Target, a ubiquitin-like domain-containing protein from Kwoniella: MSGCSNGIPIVEEVRLTIIELRPPSCPSGPHQPPSKGGHRWEGCISAFSQLINIFERWVEEQHPGDSVVWYQFRLNDPRGKILTGDETCRQLDIHSGTRIYAELHYR

Starting nanobody, numbered sequentially along its chain: EVQLVESGGGVVQPGGSLRLSCAASGSISSIAFAAWYRQAPGKQRELVALINNFGRTNSADSVKGRFTISRVNAKDTVYLQMNSLRPEDTALYYCYMRVVRDNEVREYWGQGTLVTVSS

Computed backbone of the complex, before any changes:
Amino acid sequence: MSGCSNGIPIVEEVRLTIIELRPPSCPSGPHQPPSKGGHRWEGCISAFSQLINIFERWVEEQHPGDSVVWYQFRLNDPRGKILTGDETCRQLDIHSGTRIYAELHYR
Amino acid sequence: EVQLVESGGGVVQPGGSLRLSCAASGSISSIAFAAWYRQAPGKQRELVALINNFGRTNSADSVKGRFTISRVNAKDTVYLQMNSLRPEDTALYYCYMRVVRDNEVREYWGQGTLVTVSS
């Protein structure tokens, strides 16, 4: 399946996966795998746009009305590089299929 | 080491305005979260306003419509615009930030700046 669009050569779009890291709602049972990945979301952004734009879209779609909380975004790994949102995919040299991990940090 | 430098406090008459500033000194990657708290004599410290990493804000009911928090990321600075000041706004105002530096998030408090609203 192609990316978000078949853009013209002067526009590059990147398909990113945002995975929300959430604690389990209950303790793991004997048959439940430990430590699952989070809720998975995909979206597309221009490689030249700041990442904050896709982070805001993610928040609005997954947590509508959530205006006072702070989400920490990390590249590739749940303990990876903190993304502040000022970066672009081009600056970070990241491509479609890249995972970004989001973790709720409280107000 | 990061320090928060507050300014803009002072004495003002009721109905007046003040603008508080809080600048993060030192090299930081970004302000992840910022807030203003205040503590009046004999009272507990209370949240006044906050701004998250998306730039969205919220304020305590007692100051809603009168105080506005904002940020200028290029200056690593957060502001509190205080309008229609009342004697009950008299307090020591503290800046609070969660700051990204060296791929870590750490929290910092300012020393406080005094606001006195007197008739």
């Amino acid at each position: 399946m192609s990316g978000c669009s078949n853009g013209i050569p002067i526009v590059e779009e990147v398909r990113l996966t945002i995975i929300e890291l959430r604690p389990p709602s209950c303790p793991s049972g004997p048959h439940q795998p430990p430590s699952k990945g989070g809720h998975r979301w995909e979206g597309c952004i221009s490689a030249f746009s700041q990442l904050i734009n896709i982070f805001e879209r993610w928040v609005e779609e997954q947590h509508p009305g959530d205006s006072v909380v702070w989400y920490q975004f990390r590249l590739n790994d749940p303990r990876g590089k903190i993304l502040t949102g000022d970066e672009t995919c081009r600056q970070l040299d990241i491509h479609s299929g890249t995972r970004i991990y989001a973790e709720l940090h409280y107000r | 080491e990061v320090q928060l430098v507050e300014s803009g406090g002072g004495v003002v008459q009721p109905g007046g305005s003040l603008r508080l500033s809080c600048a993060a000194s030192g090299s930081i990657s970004s302000i992840a979260f910022a807030a203003w708290y205040r503590q009046a004599p004999g009272k507990q410290r209370e949240l006044v306003a906050l701004i998250n990493n998306f730039g969205r804000t919220n304020s305590a009911d007692s100051v809603k419509g009168r105080f506005t928090i904002s940020r200028v990321n290029a200056k690593d600075t957060v502001y509190l615009q205080m309008n229609s000041l009342r004697p009950e706004d008299t307090a020591l105002y503290y800046c609070y930030m969660r700051v990204v530096r060296d791929n870590e998030v750490r929290e910092y408090w300012g020393q406080g700046t005094l606001v006195t609203v007197s008739s």

All structures and binding outcomes here are computed rather than measured, with each verdict resting on the score of a predicted interface.

## Trial 1: Position 105

What does Val105→Thr in the binder's CDR3 do?

It brings a predicted gain. Valine rests against target Trp70, and threonine keeps that contact while adding a hydrogen bond to target Gln72. A hydroxyl on a side chain of nearly the same shape probably explains the benefit. This variant becomes the reference, the design on which further mutations are made and judged.

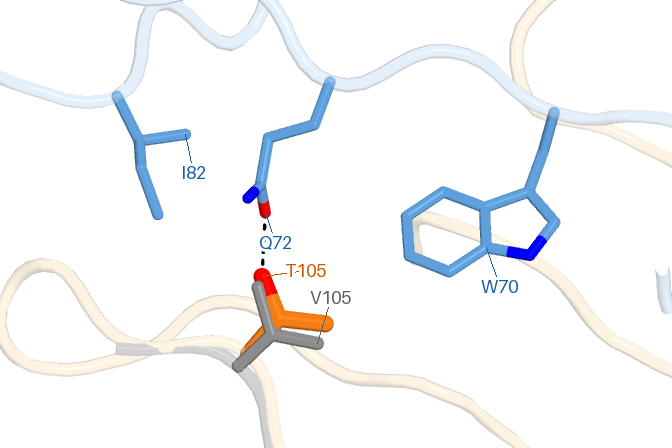
Val105→Thr near target Trp70, Gln72 and Ile82, with the old side chain gray, the new one orange and target residues blue. Throughout, dashed lines are the polar contacts of just the one model drawn; the discussion ignores those that don't recur across predictions.

## Trial 2: Position 98

How does Arg98→Val in CDR3 fare?

It ranks far worse. Arginine lies against target Trp70, whereas valine meets target Gly37 with the nanobody docked differently. A short, branched side chain may lack the reach to cover the tryptophan ring.

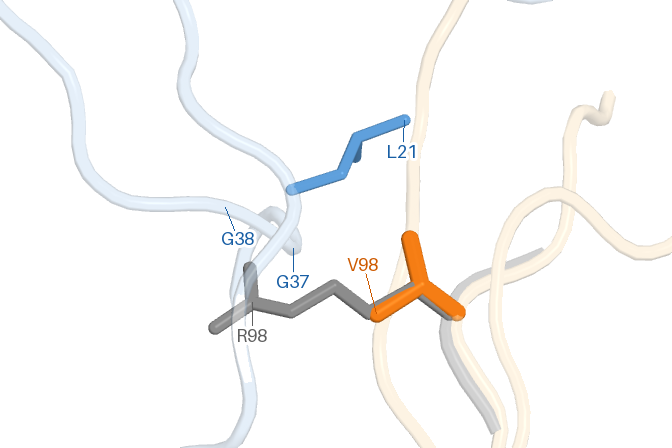
Arg98→Val in superimposed models, with target Leu21, Gly37 and Gly38.

## Trial 3: Positions 53 and 105

What follows from Asn53→Ser/Thr105→Val, in CDR2 and CDR3?

Predicted binding is greatly reduced. In the reference, Asn53 hydrogen-bonds to the backbone of target Tyr71, and Thr105 to target Gln72. The variant cannot be placed reliably. It gives up the useful threonine hydroxyl, and serine may be too short to reach the target's backbone, but each mutation's share is uncertain.

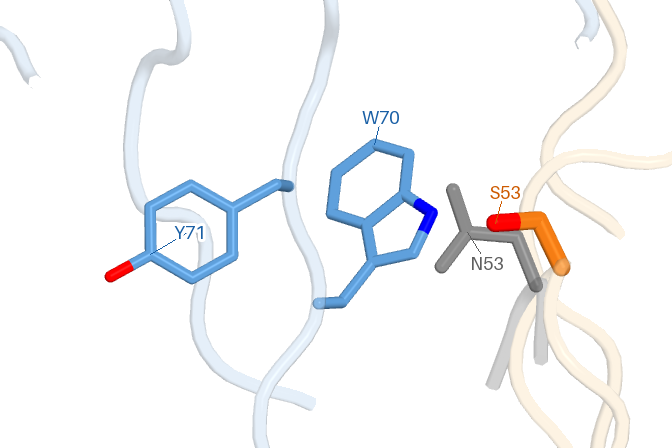
Asn53→Ser with target Trp70 and Tyr71.

## Trial 4: Position 53

And Asn53→Asp on its own?

The predicted loss is large, and no dependable binding arrangement emerges. Aspartate matches asparagine in size, but it is charged and its side chain cannot donate a hydrogen bond. The link to the backbone of target Tyr71 may therefore need an amide.

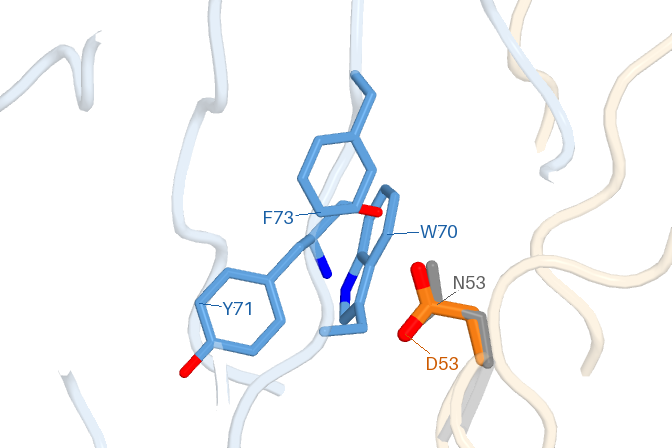
Asn53→Asp overlaid on the reference, with target Trp70, Tyr71 and Phe73.

## Trial 5: Positions 98 and 103

How does the design respond to Arg98→Asp/Asn103→Asp in CDR3?

It is far inferior by the score. Beforehand, Arg98 touches target Trp70, while Asn103 leans on target Lys81 and hydrogen-bonds to the target backbone at Gly80 and Ile82. The variant's placement is too uncertain to read contacts from. Charge reversal at 98, loss of a donor at 103, or both could be responsible.

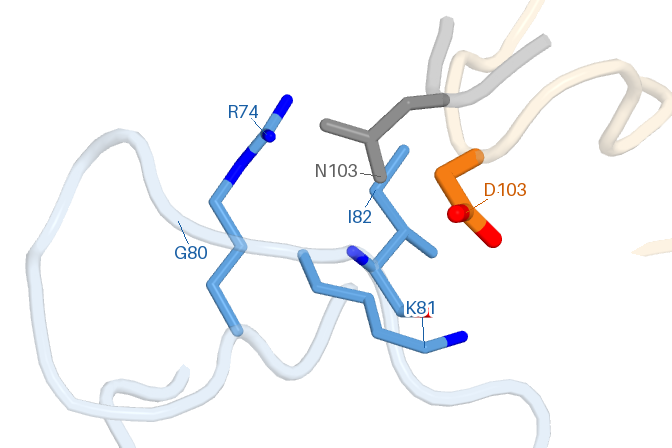
Asn103→Asp overlaid on the reference, with target Arg74, Gly80, Lys81 and Ile82.

## Trial 6: Positions 33 and 98

What is the effect of Phe33→Asn/Arg98→Gln, in CDR1 and CDR3?

The modelled interface deteriorates sharply. Both new amides still touch target Trp70, but position 33 no longer reaches target Arg107. The nanobody shifts, separating its Ala32 from target Trp70, its Phe54 from target Tyr71 and its Arg56 from the backbone of target Asp66. Smaller polar groups may hold the tryptophan less securely.

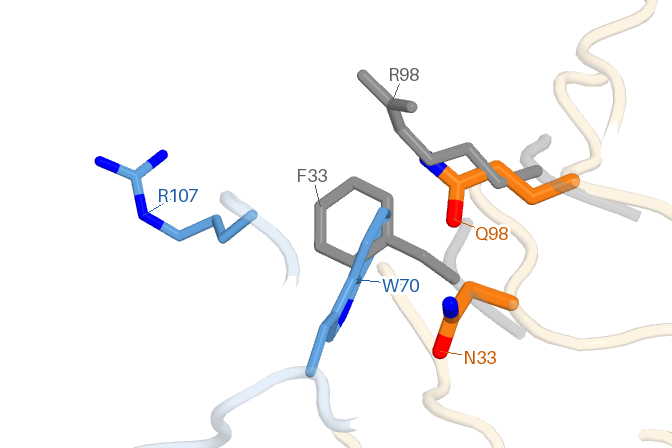
Phe33→Asn/Arg98→Gln with target Trp70 and Arg107.

## Trial 7: Positions 54 and 100

Where does Phe54→Tyr/Val100→Ile, in CDR2 and CDR3, rank?

It ranks far worse, with no trustworthy docking. The reference's Phe54 sits in a largely hydrophobic patch formed by target Ile52, Phe55, Glu56, Val59, Tyr71 and Phe73, and its Val100 touches target Ile82. An added hydroxyl may suit that patch poorly, or isoleucine may crowd its own site. The trial cannot separate the two.

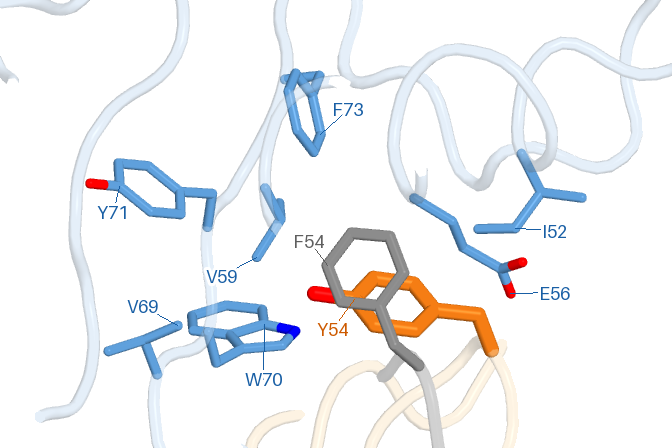
Phe54→Tyr with target Ile52, Glu56, Val59, Tyr71 and Phe73.

## Trial 8: Positions 33 and 54

What comes of Phe33→Leu/Phe54→Trp?

Predicted binding is essentially unchanged, so the reference stays. Leu33 keeps target Trp70 and trades target Arg107 for Tyr106. Trp54 covers part of the hydrophobic patch and hydrogen-bonds to the backbone of target Thr84.

Elsewhere, binder Tyr37 and Asn53 gain hydrogen bonds to target Tyr106 and Trp70, while binder Asn52 and Asn53 lose theirs to the target backbone. These exchanges appear to cancel out.

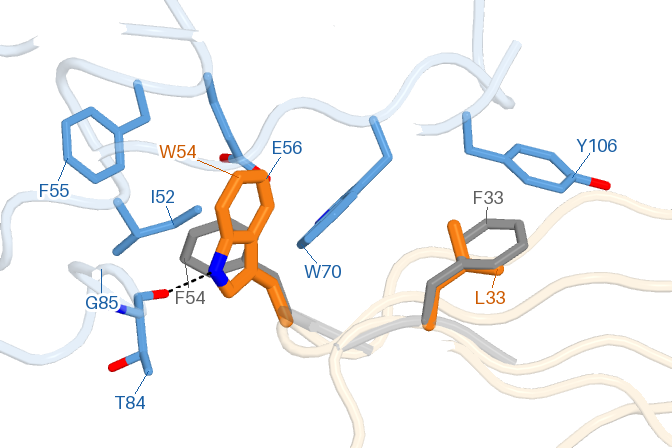
Phe33→Leu/Phe54→Trp in superimposed models, with target Ile52, Phe55, Glu56, Trp70, Thr84 and Tyr106.

## Trial 9: Position 98

What happens with Arg98→Lys?

Predicted binding is reduced. Lysine retains the positive charge and the contact with target Trp70, but binder Arg56 loses its hydrogen bond to the backbone of target Asp66. Charge alone seems insufficient, and arginine's flat guanidinium group may fit the ring better.

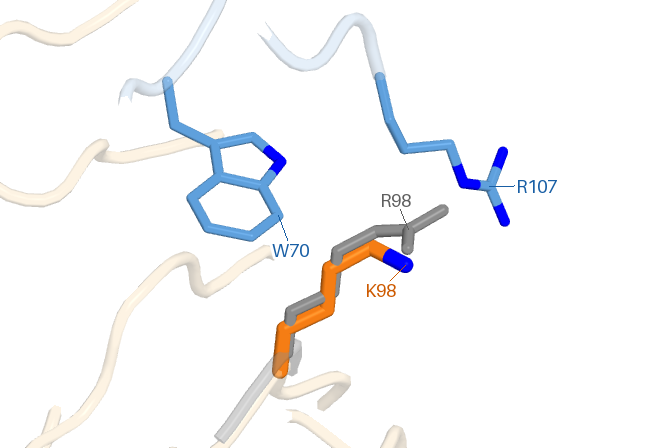
Arg98→Lys with target Trp70 and Arg107.

## Trial 10: Positions 54 and 58

How does Phe54→Ile/Asn58→Asp in CDR2 compare?

It is superior by the score, and both mutations enter the reference. Ile54 keeps target Glu56, Val59 and Tyr71 but lets go of Ile52, Phe55 and Phe73. Asp58 only grazes target Val68, on which asparagine rests. These sparser contacts do not explain the gain, and neither mutation can be credited alone.

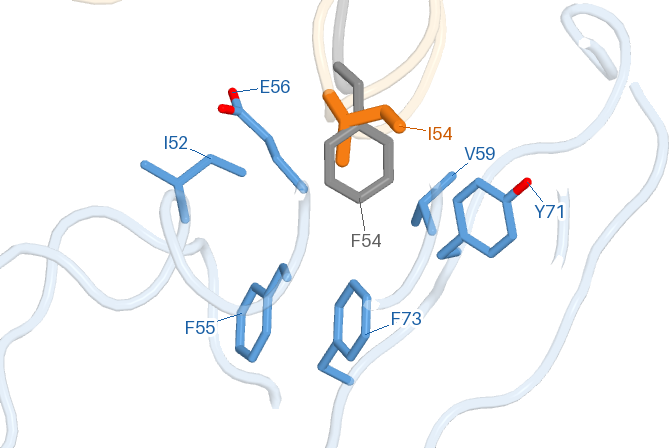
Phe54→Ile with target Ile52, Phe55, Glu56, Val59, Tyr71 and Phe73.

## Trial 11: Positions 52 and 100

What does Asn52→Phe/Val100→Tyr, in CDR2 and CDR3, bring?

A large predicted loss follows. Phe52 spreads over target Ser67 through Trp70 but forfeits asparagine's hydrogen bond to the backbone of target Val69. Tyr100 reaches target Thr84 as well as Ile82. The nanobody moves, and its Ser30 and Asn103 lose their links to target Thr84 and Gly80, respectively. The added bulk may push the loops out of register.

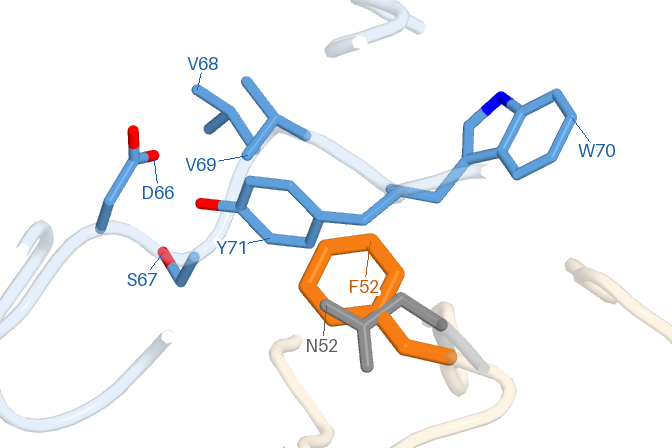
Asn52→Phe with target Asp66 through Tyr71.

## Trial 12: Position 103

How does Asn103→Phe turn out?

The modelled interface deteriorates greatly. Asparagine's hydrogen bonds to the backbone of target Gly80 and Ile82 disappear. The nanobody adopts another orientation, in which Phe103 touches target Arg99 and forms a backbone hydrogen bond with it. The original site probably calls for polar bonding that a phenyl ring cannot supply.

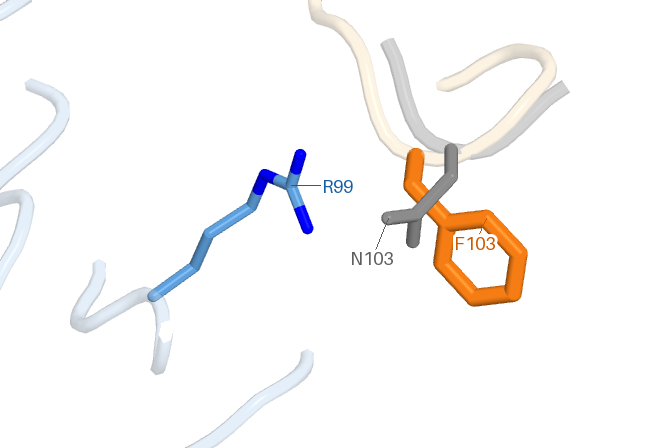
Asn103→Phe in superimposed models, with target Arg99.

## Trial 13: Position 54

What about Ile54→Glu?

This variant ranks far worse and finds no convincing position on the target. Isoleucine contacts target Glu56, Val59 and Tyr71. A carboxylate there would plausibly be costly to bury, and could also be repelled by Glu56.

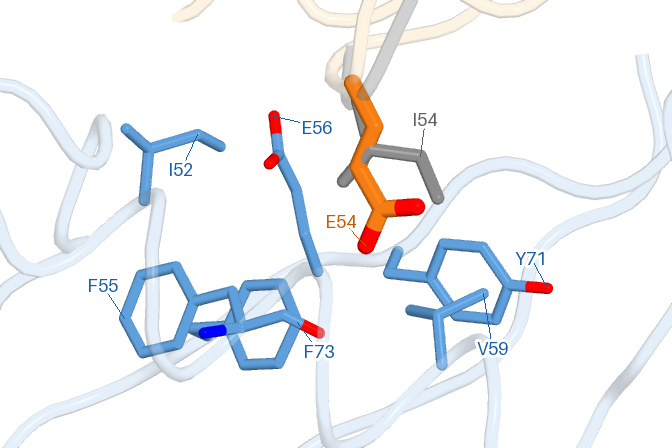
Ile54→Glu overlaid on the reference, with target Ile52, Phe55, Glu56, Val59, Tyr71 and Phe73.

## Trial 14: Positions 98 and 103

Where does Arg98→Met/Asn103→Ser leave the design?

Predicted binding is much reduced. The nanobody docks another way: Met98 meets target Gly37 and Gly38 instead of Trp70, and Ser103 makes a backbone hydrogen bond with target Arg99 instead of holding Gly80 through Ile82. Two likely CDR3 anchors change together, so their separate costs are unknown.

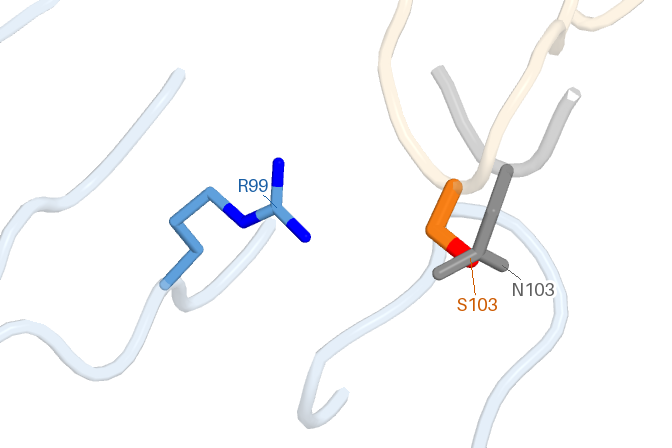
Asn103→Ser in superimposed models, with target Arg99.

## Trial 15: Positions 53 and 54

What results from Asn53→Gln/Ile54→Phe?

The modelled interface improves, and this variant becomes the reference. Gln53 preserves the hydrogen bond to the backbone of target Tyr71 and also touches Trp70. Phe54 regains target Ile52, Phe55 and Phe73 while leaving Tyr71.

Binder Arg98 now rests on target Arg107 and bonds to its backbone, although other contacts lapse, including that of binder Leu47 with the same residue. The longer amide and the fuller hydrophobic packing may both contribute.

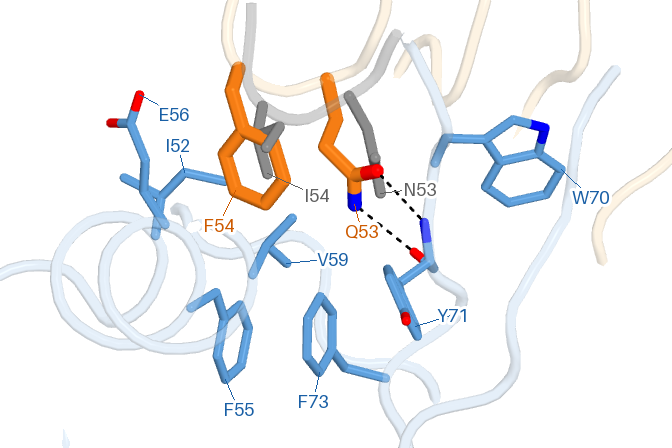
Asn53→Gln/Ile54→Phe with target Ile52, Phe55, Glu56, Val59, Trp70, Tyr71 and Phe73.

## Trial 16: Positions 53 and 105

How does Gln53→Asn/Thr105→Val score?

It is far inferior to the reference. Asn53 still bonds to the backbone of target Tyr71 but no longer touches Trp70, and Val105 lacks the hydrogen bond to target Gln72. Binder Arg98 also loses its bond to the backbone of target Arg107. New packing elsewhere, such as binder Asn52 against target Trp70, apparently cannot compensate.

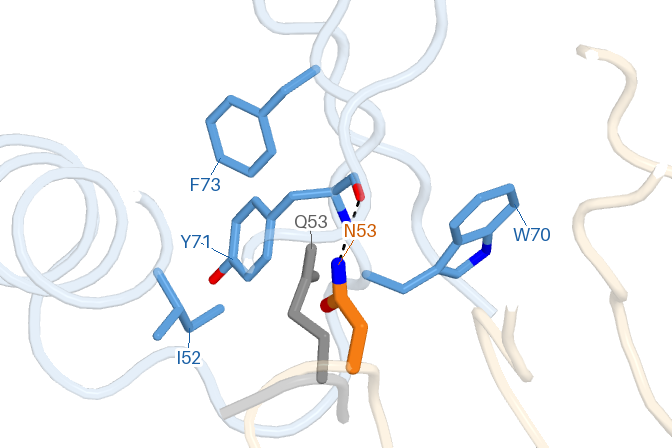
Gln53→Asn with target Ile52, Trp70, Tyr71 and Phe73.

## Trial 17: Position 29

What does Ser29→Thr in CDR1 do?

Predicted binding stays about the same, and the mutation is not kept. Serine only brushes target Thr84 and Asp86, and threonine just skims Thr84, suggesting a peripheral position. Elsewhere, binder Asn103 gains a hydrogen bond to the backbone of target Gly80, while binder Val100 loses touch with target Thr84.

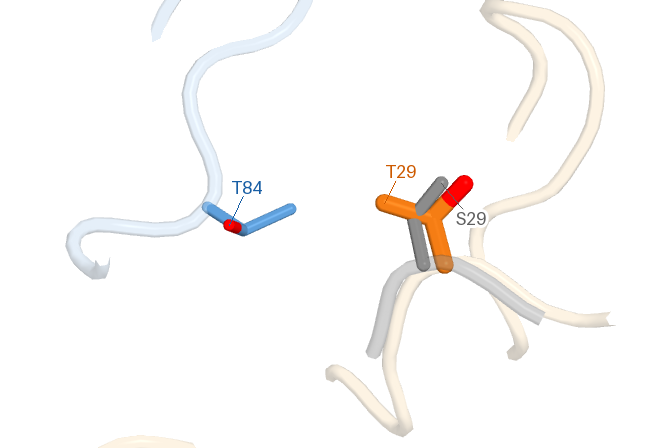
Ser29→Thr with target Thr84.

## What the predictions favor

The best design overall comes from trial 15. It carries Asn53→Gln/Asn58→Asp/Val105→Thr, ranks far better than the start and has a confidently predicted interface.

Final sequence: EVQLVESGGGVVQPGGSLRLSCAASGSISSIAFAAWYRQAPGKQRELVALINQFGRTDSADSVKGRFTISRVNAKDTVYLQMNSLRPEDTALYYCYMRVVRDNETREYWGQGTLVTVSS

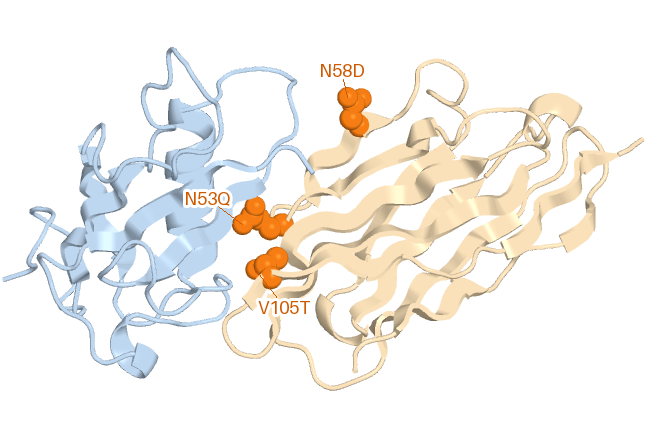
The final complex, with the target pale blue, the binder pale orange and the side chains of Asn53→Gln/Asn58→Asp/Val105→Thr as orange spheres.

The predictions favor a binder that surrounds target Trp70, here with Ala32, Phe33, Gln53, Arg98 and Thr105. Arginine is preferred at 98, where even lysine falls short. At 105, threonine combines packing with a hydrogen bond to target Gln72.

They also favor neutral amides that bond to the target's backbone: binder Asn52, Gln53 and Asn103 engage target Val69, Tyr71 and Ile82, respectively. Binder position 54 suits a hydrophobic side chain facing the target helix around Phe55 and Val59. The best design uses phenylalanine, though isoleucine and tryptophan are tolerated alongside other mutations. Binder Val100 covers target Ile82, and binder Arg56 forms a salt bridge with target Glu60, but neither is tested alone, and the role of binder Asp58 remains unclear.

The models argue against acidic residues at binder positions 53 and 54, valine at 98 and phenylalanine at 103. Tyrosine at 54 and extra bulk at 52 or 100 also look best avoided, though that evidence comes only from paired mutations.